The starting design is a nanobody against an EthD domain-containing protein from the fungal family Herpotrichiellaceae.

Target sequence: MPYITMVAYPDTPTATFDEEYYVHKHLPMVFQQWEMYGLLDWKVIKFDKNPGDSRPYIAASYMTWNSAESFKTATATDSMVLMIEDLKNFSNIEPVFLNGSIIGSR

Starting nanobody: QVQLVESGGGLVQAGGSLRLSCAASRSIYIPLRMGWYRQAPGKQRELVADIKLLGKTNYADSVKGRFTIARDNAKNTAYLQMNSLKPEDTAVYYCNALVFDPNLEDLWGQGTQVTVSS

A model of the two together, with the target as the first chain:
């Protein structure tokens, strides 16, 4: 069953986020490291502001895995250290992680 | 199976120092958050300190300025430096970790006794 992981970056007054690095350096490196473990694709969402000029999150990645077990295996490898260390190269934001199974689609 | 291994507790006189360690099993991914809770007899378990992935820290008001939390992601280990200890710091200290688990359940250590004598 496909499994979805999201990494979301909260919008705060002091937040910095380099979307060019994220899209062109970080996510390609993640895919290079984790494709062999069943990471199928990734997308990055840049969020629009809500009415009233607010938004809870600046951006998020949306990744599809062939299974939850594949995700668990990938994150238990030394490449996870590489990914965590790379976070500071594009953001000062502590990310929020949201994971789950797809329970409906078209 | 994920495990947390705690060390560093003991008996110390007021004004003294202790350093707690908590290591997560090398068979798990890096914890999203690591920290300590404490529980004194007859009281509820309370957060002492935690530290997030990029090093953002959170401390209970009662320990600010006296305790320092740090983490070493390469070793999956967190450390709690406890200085200027007071008798009211006496408690069982439990390591806590939030890991990349599909269910995102917290993990808990066995607890280590810290006793501060006057």
């Amino acid at each position: 069953m496909p499994y979805i992981t999201m990494v979301a970056y909260p919008d705060t007054p002091t937040a910095t986020f380099d979307e060019e690095y994220y899209v062109h350096k970080h996510l390609p490196m993640v895919f290079q490291q984790w494709e062999m473990y069943g990471l199928l694709d990734w997308k990055v969402i840049k969020f629009d502001k809500n009415p009233g000029d607010s938004r809870p999150y600046i951006a998020a990645s949306y990744m599809t895995w062939n299974s939850a077990e594949s995700f668990k295996t990938a994150t238990a490898t030394d490449s996870m250290v590489l990914m965590i260390e790379d976070l500071k190269n594009f953001s000062n934001i502590e990310p929020v992680f949201l994971n789950g199974s797809i329970i409906g689609s078209r | 199976q994920v495990q947390l291994v705690e060390s560093g507790g003991g008996l110390v006189q007021a004004g003294g120092s202790l350093r707690l360690s908590c290591a997560a099993s090398r068979s798990i991914y890096i914890p999203l958050r690591m920290g300590w809770y404490r529980q004194a007899p007859g009281k509820q378990r309370e957060l002492v300190a935690d530290i997030k992935l990029l090093g953002k820290t959170n401390y209970a008001d009662s320990v600010k300025g006296r305790f320092t939390i740090a983490r070493d992601n390469a070793k999956n280990t967190a450390y709690l430096q406890m200085n200027s200890l007071k008798p009211e710091d006496t408690a069982v200290y439990y390591c806590n970790a939030l890991v990349f688990d599909p269910n995102l359940e917290d993990l808990w250590g066995q607890g280590t006794q810290v006793t501060v004598s006057s």

Numbering runs sequentially along each chain, without an antibody scheme. All structures and binding outcomes here are computed, and none has been tested experimentally.

In CDR1, Y29 and I30 rest on the target's helical surface between T75 and I84, while L32 meets target strand residue F97. CDR2, from K52 to K56, gathers around target loop residue E94, hydrogen-bonding to it through the binder's backbone. F100 in CDR3 lies between target helix and strand. Each candidate is built from and compared with the reference, the best design so far.

## Candidate 1: N103D

N103, in CDR3, has no steady contact with the target. With aspartate there, predicted binding is about the same. D103 forms a salt bridge with target K72, but an exposed ion pair may barely repay the cost of displacing water. The reference stays.

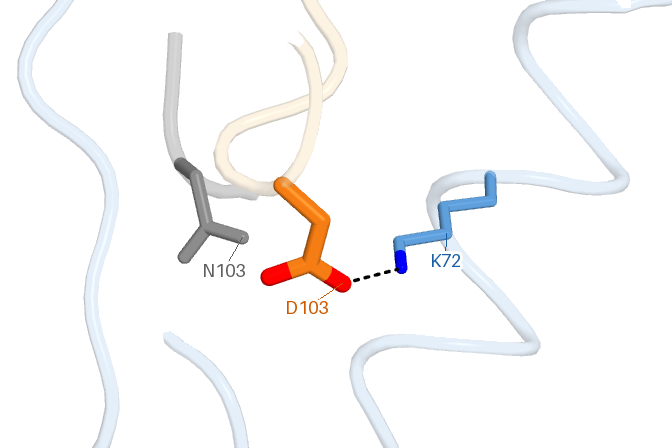
N103D beside target K72, with the old side chain gray, the new one orange and target residues blue. Only one of the repeated predictions is pictured each time, with dashes for its possible hydrogen bonds; only those that persist from model to model count as bonds in the text.

## Candidate 2: F100T

F100 packs against target F71, T75, M80 and F97. Threonine is expected to leave affinity roughly unchanged, and is not kept. It only grazes target F97 and N99, and binder Y29 loses target A76. The contacts do not explain why so much lost packing costs so little.

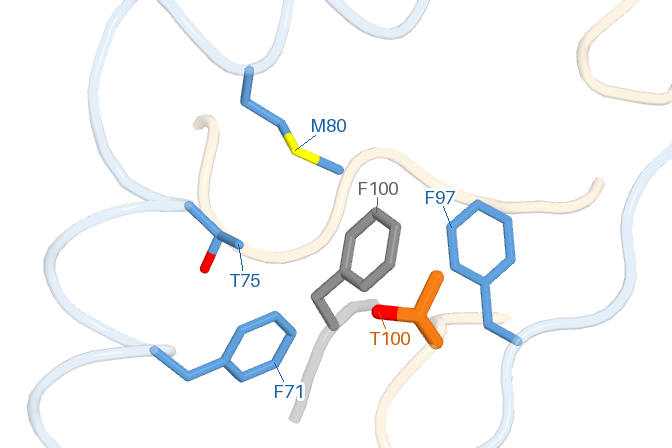
F100T with target F71, T75, M80 and F97.

## Candidate 3: Y29N/I30F/F100L

Y29 touches target T75 and A76, I30 touches target M80, V81 and I84, and F100 sits as before. This candidate is predicted to bind far more tightly and becomes the reference.

N29 hydrogen-bonds to target T75 and the backbone of K72. F30 and L100 keep their predecessors' packing, and each adds a backbone hydrogen bond to target T75. Elsewhere, binder L53 reaches target P95, and the backbone of binder P102 bonds to target Y3. The loops probably seat more closely, though no single replacement can take the credit.

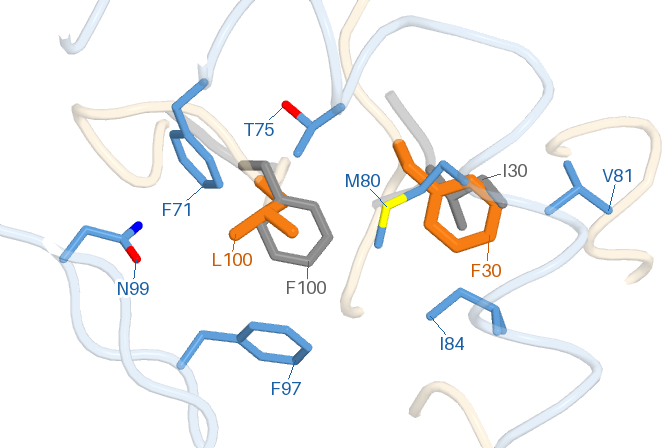
F100L and I30F with target F71, T75, M80, I84 and F97.

## Candidate 4: K52S/L53V/P102A

K52 leans on target E94. L53 packs against target I84, P95 and F97, its backbone bonding to E94, while P102 contacts target Y3, A68, F71 and K72. The replacements are predicted to diminish binding sharply and are dropped.

S52 hydrogen-bonds to target E94, but V53 retains only I84, and A102 only the bond to Y3. Binder F30 also loses its bond to target T75. Shrinking three side chains together plausibly removes too much packing.

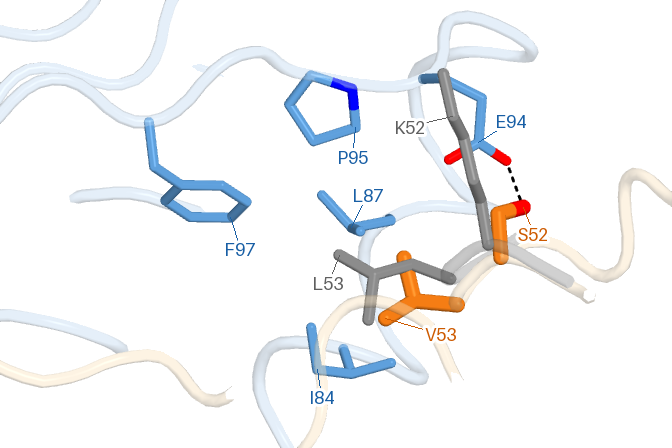
L53V and K52S with target I84, E94, P95 and F97.

## Candidate 5: N103D

N103 still lacks a steady contact in the updated reference. This time aspartate is expected to reduce affinity, so it is set aside. D103 finds no partner, and binder D101 pairs with target K72 instead. Binder F30 and P102 lose their hydrogen bonds to target T75 and Y3, suggesting an unfavorable shift of the loops.

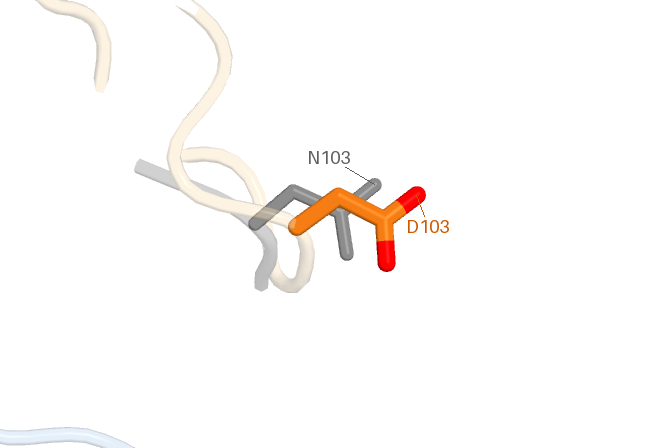
N103D, with no target residue close enough to draw.

## Candidate 6: L53P

L53 contacts target I84, E94, P95 and F97 from CDR2. Proline is predicted to boost binding and is carried forward. P53 touches only target I84, and binder L54 loses target N92 and I93, so contacts do not account for the gain. Proline restricts the backbone and may hold the loop in a suitable shape.

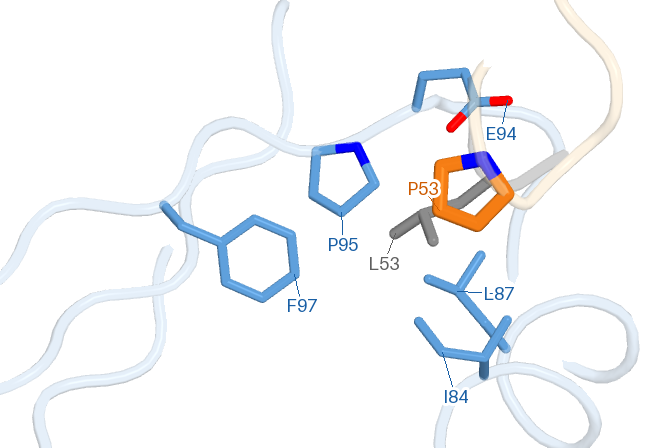
L53P with target I84, E94, P95 and F97.

## Candidate 7: N29S

N29 bonds to target T75 and the K72 backbone, and packs against A76. The serine version is less likely to bind, by the model, and the reference stands. S29 keeps only the bond to target T75, probably because its short hydroxyl serves several partners less well than an amide does.

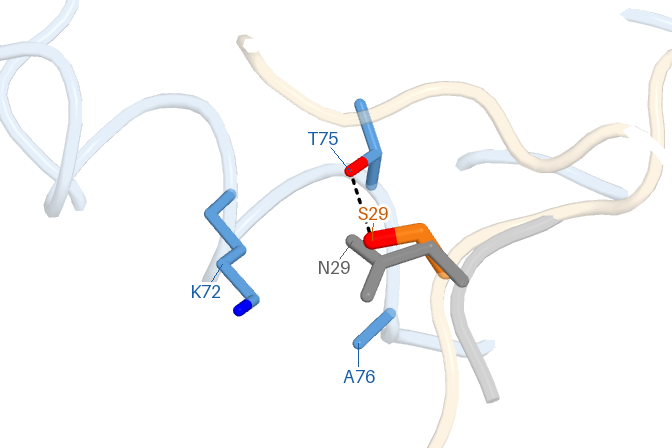
N29S with target K72, T75 and A76.

## Candidate 8: D101S

D101, in CDR3, only brushes target F71, K72 and N99. Predicted binding is much weaker with serine, which is discarded. S101 grazes target K72, and binder R26 gains a salt bridge with target D78, but binder F30 and L100 both lose their bonds to target T75. The aspartate may support the loop arrangement behind those bonds.

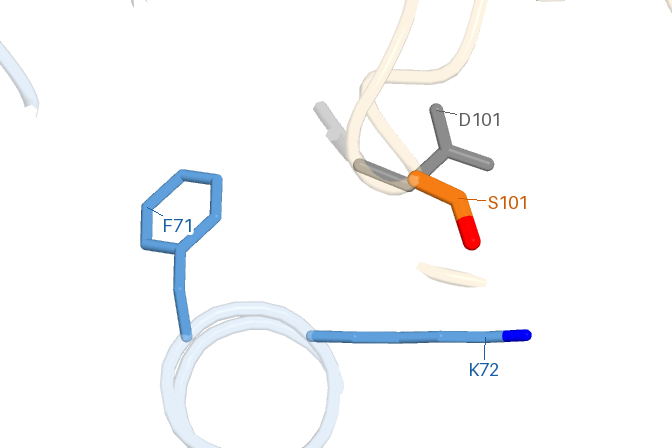
D101S with target F71 and K72.

## Candidate 9: N103D

With P53 in place, N103 remains without a steady partner. The replacement is predicted to diminish binding and is not adopted. D103 lies near target E69, where like charges may repel. Binder D101 again pairs with target K72 while binder F30 and P102 lose their hydrogen bonds, which points to the same loop shift as before.

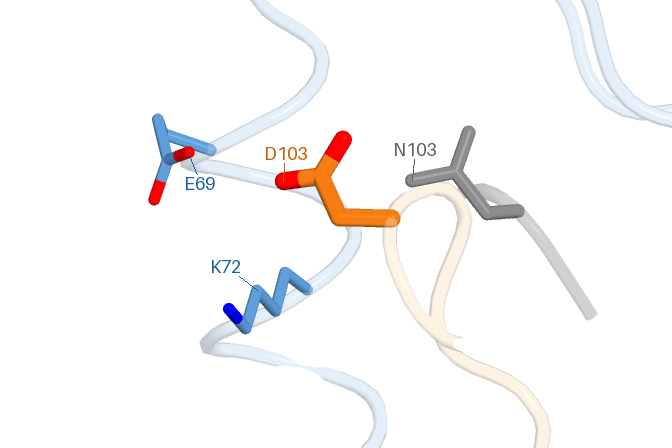
N103D with target E69 and K72.

## Candidate 10: G55S/D101I/L104P

The G55 backbone bonds to target E94. In CDR3, D101 lightly touches target F71, K72 and N99, and L104 skims target F97 and N99. This combination is far less likely to bind, by the model, and is dropped. It has no reliable placement on the target, so there are no contacts to interpret. Losing glycine or adding proline could each distort a loop.

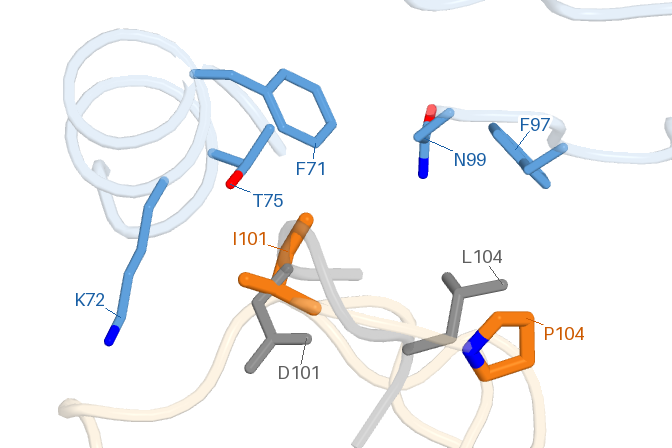
D101I and L104P with target F71, K72, F97 and N99.

## Candidate 11: D101H

D101 sits loosely beside target K72. Histidine is expected to reduce affinity greatly, leaving the reference in place. H101 packs against and hydrogen-bonds to target K72, yet binder F30 and L100 lose their bonds to target T75, as with serine. A local gain apparently cannot offset that disruption.

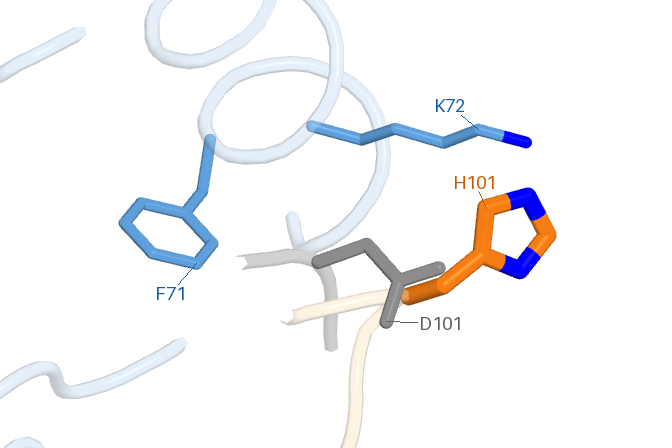
D101H with target F71 and K72.

## Candidate 12: L32I

L32, in CDR1, rests against target F97. The isoleucine version is predicted to bind more tightly and becomes the reference. I32 keeps that contact, and the backbone of binder D101 now bonds to target N99. Branching nearer the backbone may help settle the neighboring CDR3 while preserving a hydrophobic partner for the aromatic ring.

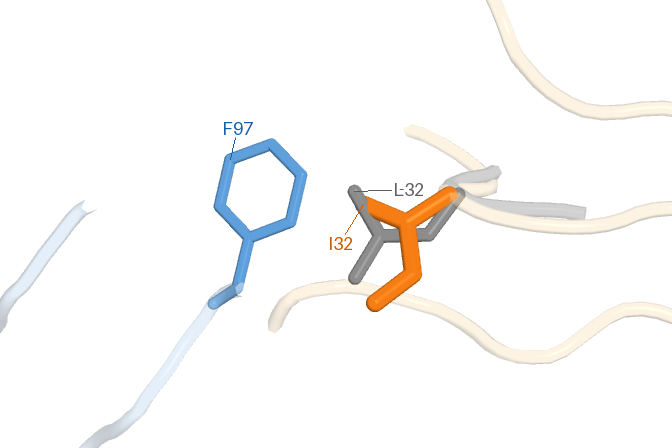
L32I against target F97.

## Candidate 13: K52L

K52 lies against target E94. Leucine is predicted to weaken binding and is not retained. L52 still packs there, but an uncharged side chain presumably complements the glutamate less well than a positive lysine, even without a steady salt bridge.

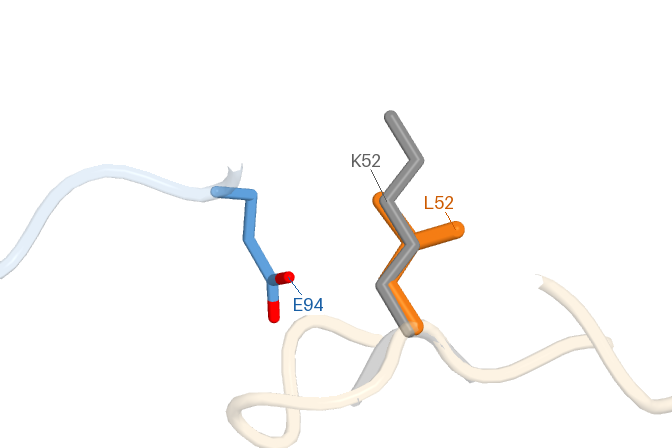
K52L beside target E94.

## Candidate 14: D101Y

D101 now contacts target N99 through its backbone. With tyrosine, the design is predicted to bind much more weakly, and the reference holds. Y101 packs against target A68 and K72, but the N99 bond goes, as does the bond from binder L100 to target T75. Serine, histidine and tyrosine all cost that T75 bond, suggesting a need for aspartate's charge or geometry.

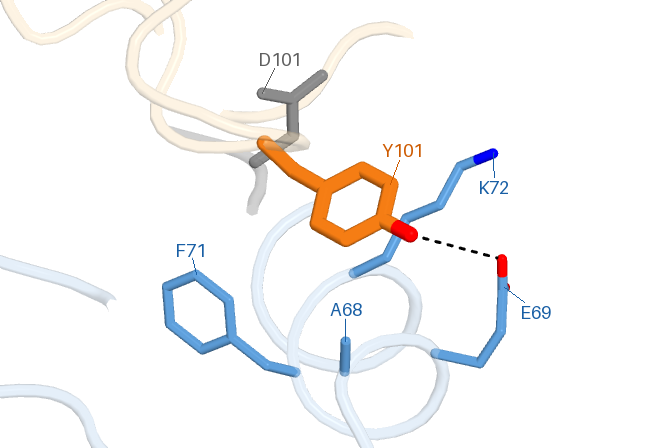
D101Y with target A68, E69, F71 and K72.

## Candidate 15: F30I/L54F/G55R

F30 bonds to target T75 and packs against M80 and I84. L54 touches target L87, N92 and E94, and both L54 and G55 bond to E94 through their backbones. A steep fall in affinity is expected, and nothing is kept. The binder's position becomes too uncertain to read. Added bulk in CDR2 may crowd the target loop, but the effects cannot be separated.

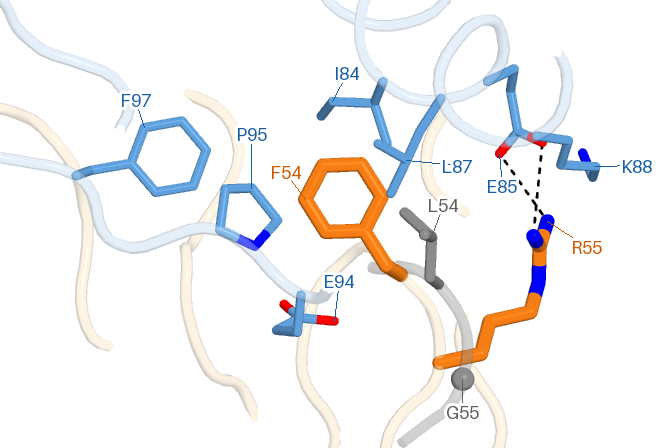
L54F and G55R with target I84, L87, E94 and F97.

## Candidate 16: P102H

P102 packs against target Y3, A68, F71 and K72, with a backbone bond to Y3. Histidine is predicted to diminish binding, so proline stays. H102 keeps most contacts but loses target F71, and binder D101 loses its bond to target N99. Proline's compact ring probably both fits this surface and steadies CDR3.

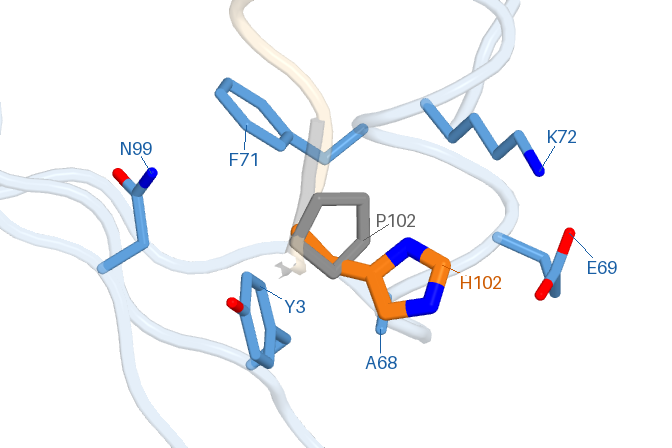
P102H with target Y3, A68, F71 and K72.

## Candidate 17: K52Y/L54Q/L100F

K52 and L54 both contact target E94, with L54 also reaching L87 and N92. L100 sits among target F71, T75, M80 and F97. By the model, this candidate is much less likely to bind, and it is set aside. No dependable binding arrangement emerges, so whether the lost charge, the polar glutamine or the added rings matter most is unresolved.

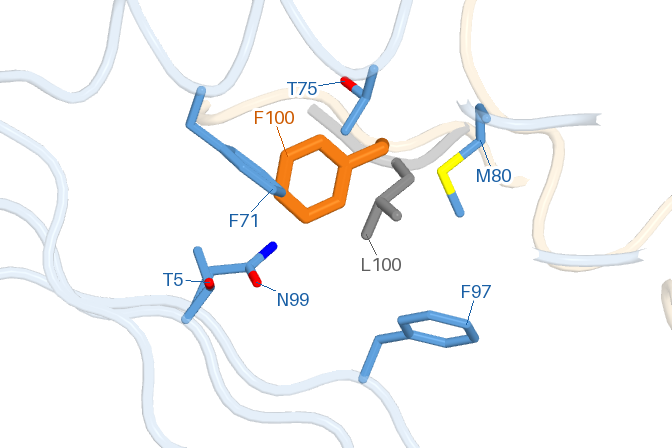
L100F laid onto the earlier design's pose, with target F71, T75, M80 and F97.

## Candidate 18: N29S/K52L/G55D

N29 engages target K72, T75 and A76, while K52 and G55 meet target E94. Together the replacements are expected to reduce affinity substantially, and the reference is unchanged.

S29 keeps both hydrogen bonds but loses its packing, and binder D101 loses its bond to target N99. L52 and D55 still contact target E94, although removing a positive charge and adding a negative one beside a glutamate is probably unfavorable. N29S and K52L each lowered predicted binding alone, while G55D's share is unknown.

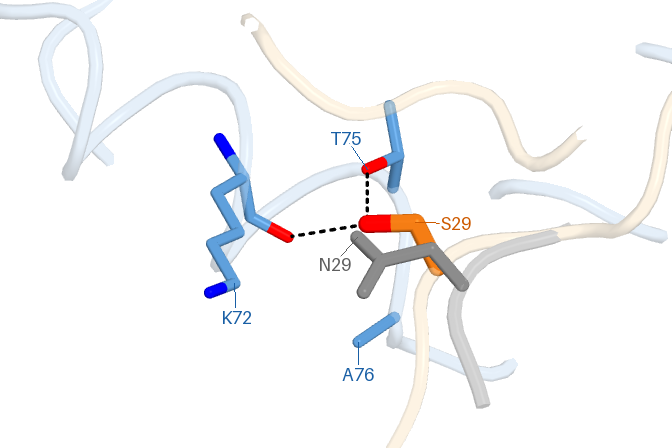
N29S with target K72, T75 and A76.

## What this target wants

The best design is candidate 12, carrying Y29N/I30F/L32I/L53P/F100L. It has a confidently modelled interface and is predicted to bind far more tightly than the starting nanobody.

Final nanobody: QVQLVESGGGLVQAGGSLRLSCAASRSINFPIRMGWYRQAPGKQRELVADIKPLGKTNYADSVKGRFTIARDNAKNTAYLQMNSLKPEDTAVYYCNALVLDPNLEDLWGQGTQVTVSS

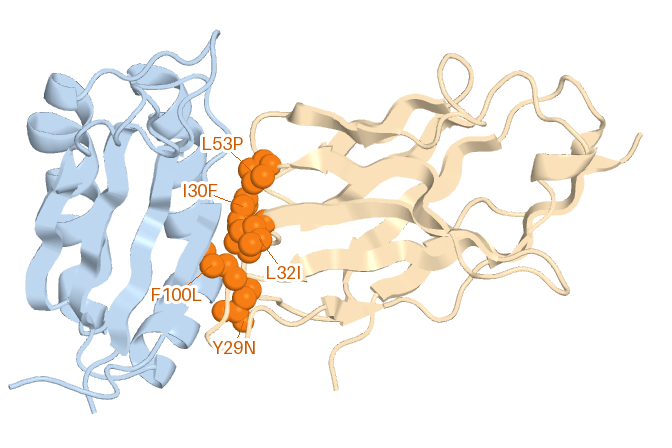
The final complex, with the target pale blue, the binder pale orange and side chains that differ from the start as orange spheres.

The predictions favor hydrogen bonds to target T75 surrounded by hydrophobic packing. Binder N29 supplies an amide, F30 covers target M80 and I84, and L100 lies against target F71, M80 and F97, although these three are supported mainly as a set. At binder position 32, isoleucine suits target F97 better than leucine.

Around target E94, the favored CDR2 has a positive K52, a rigid P53 and backbone hydrogen bonds from L54, G55 and K56. Replacements at 54 and 55 fared poorly, but were tried only in combinations. In CDR3, the predictions favor aspartate at 101 despite its sparse contacts, and proline at 102 against target Y3 and F71.

They argue against shortening N29, making position 52 hydrophobic, adding a negative charge at 103, and gaining contacts with target K72 at the expense of the hydrogen bonds to target T75.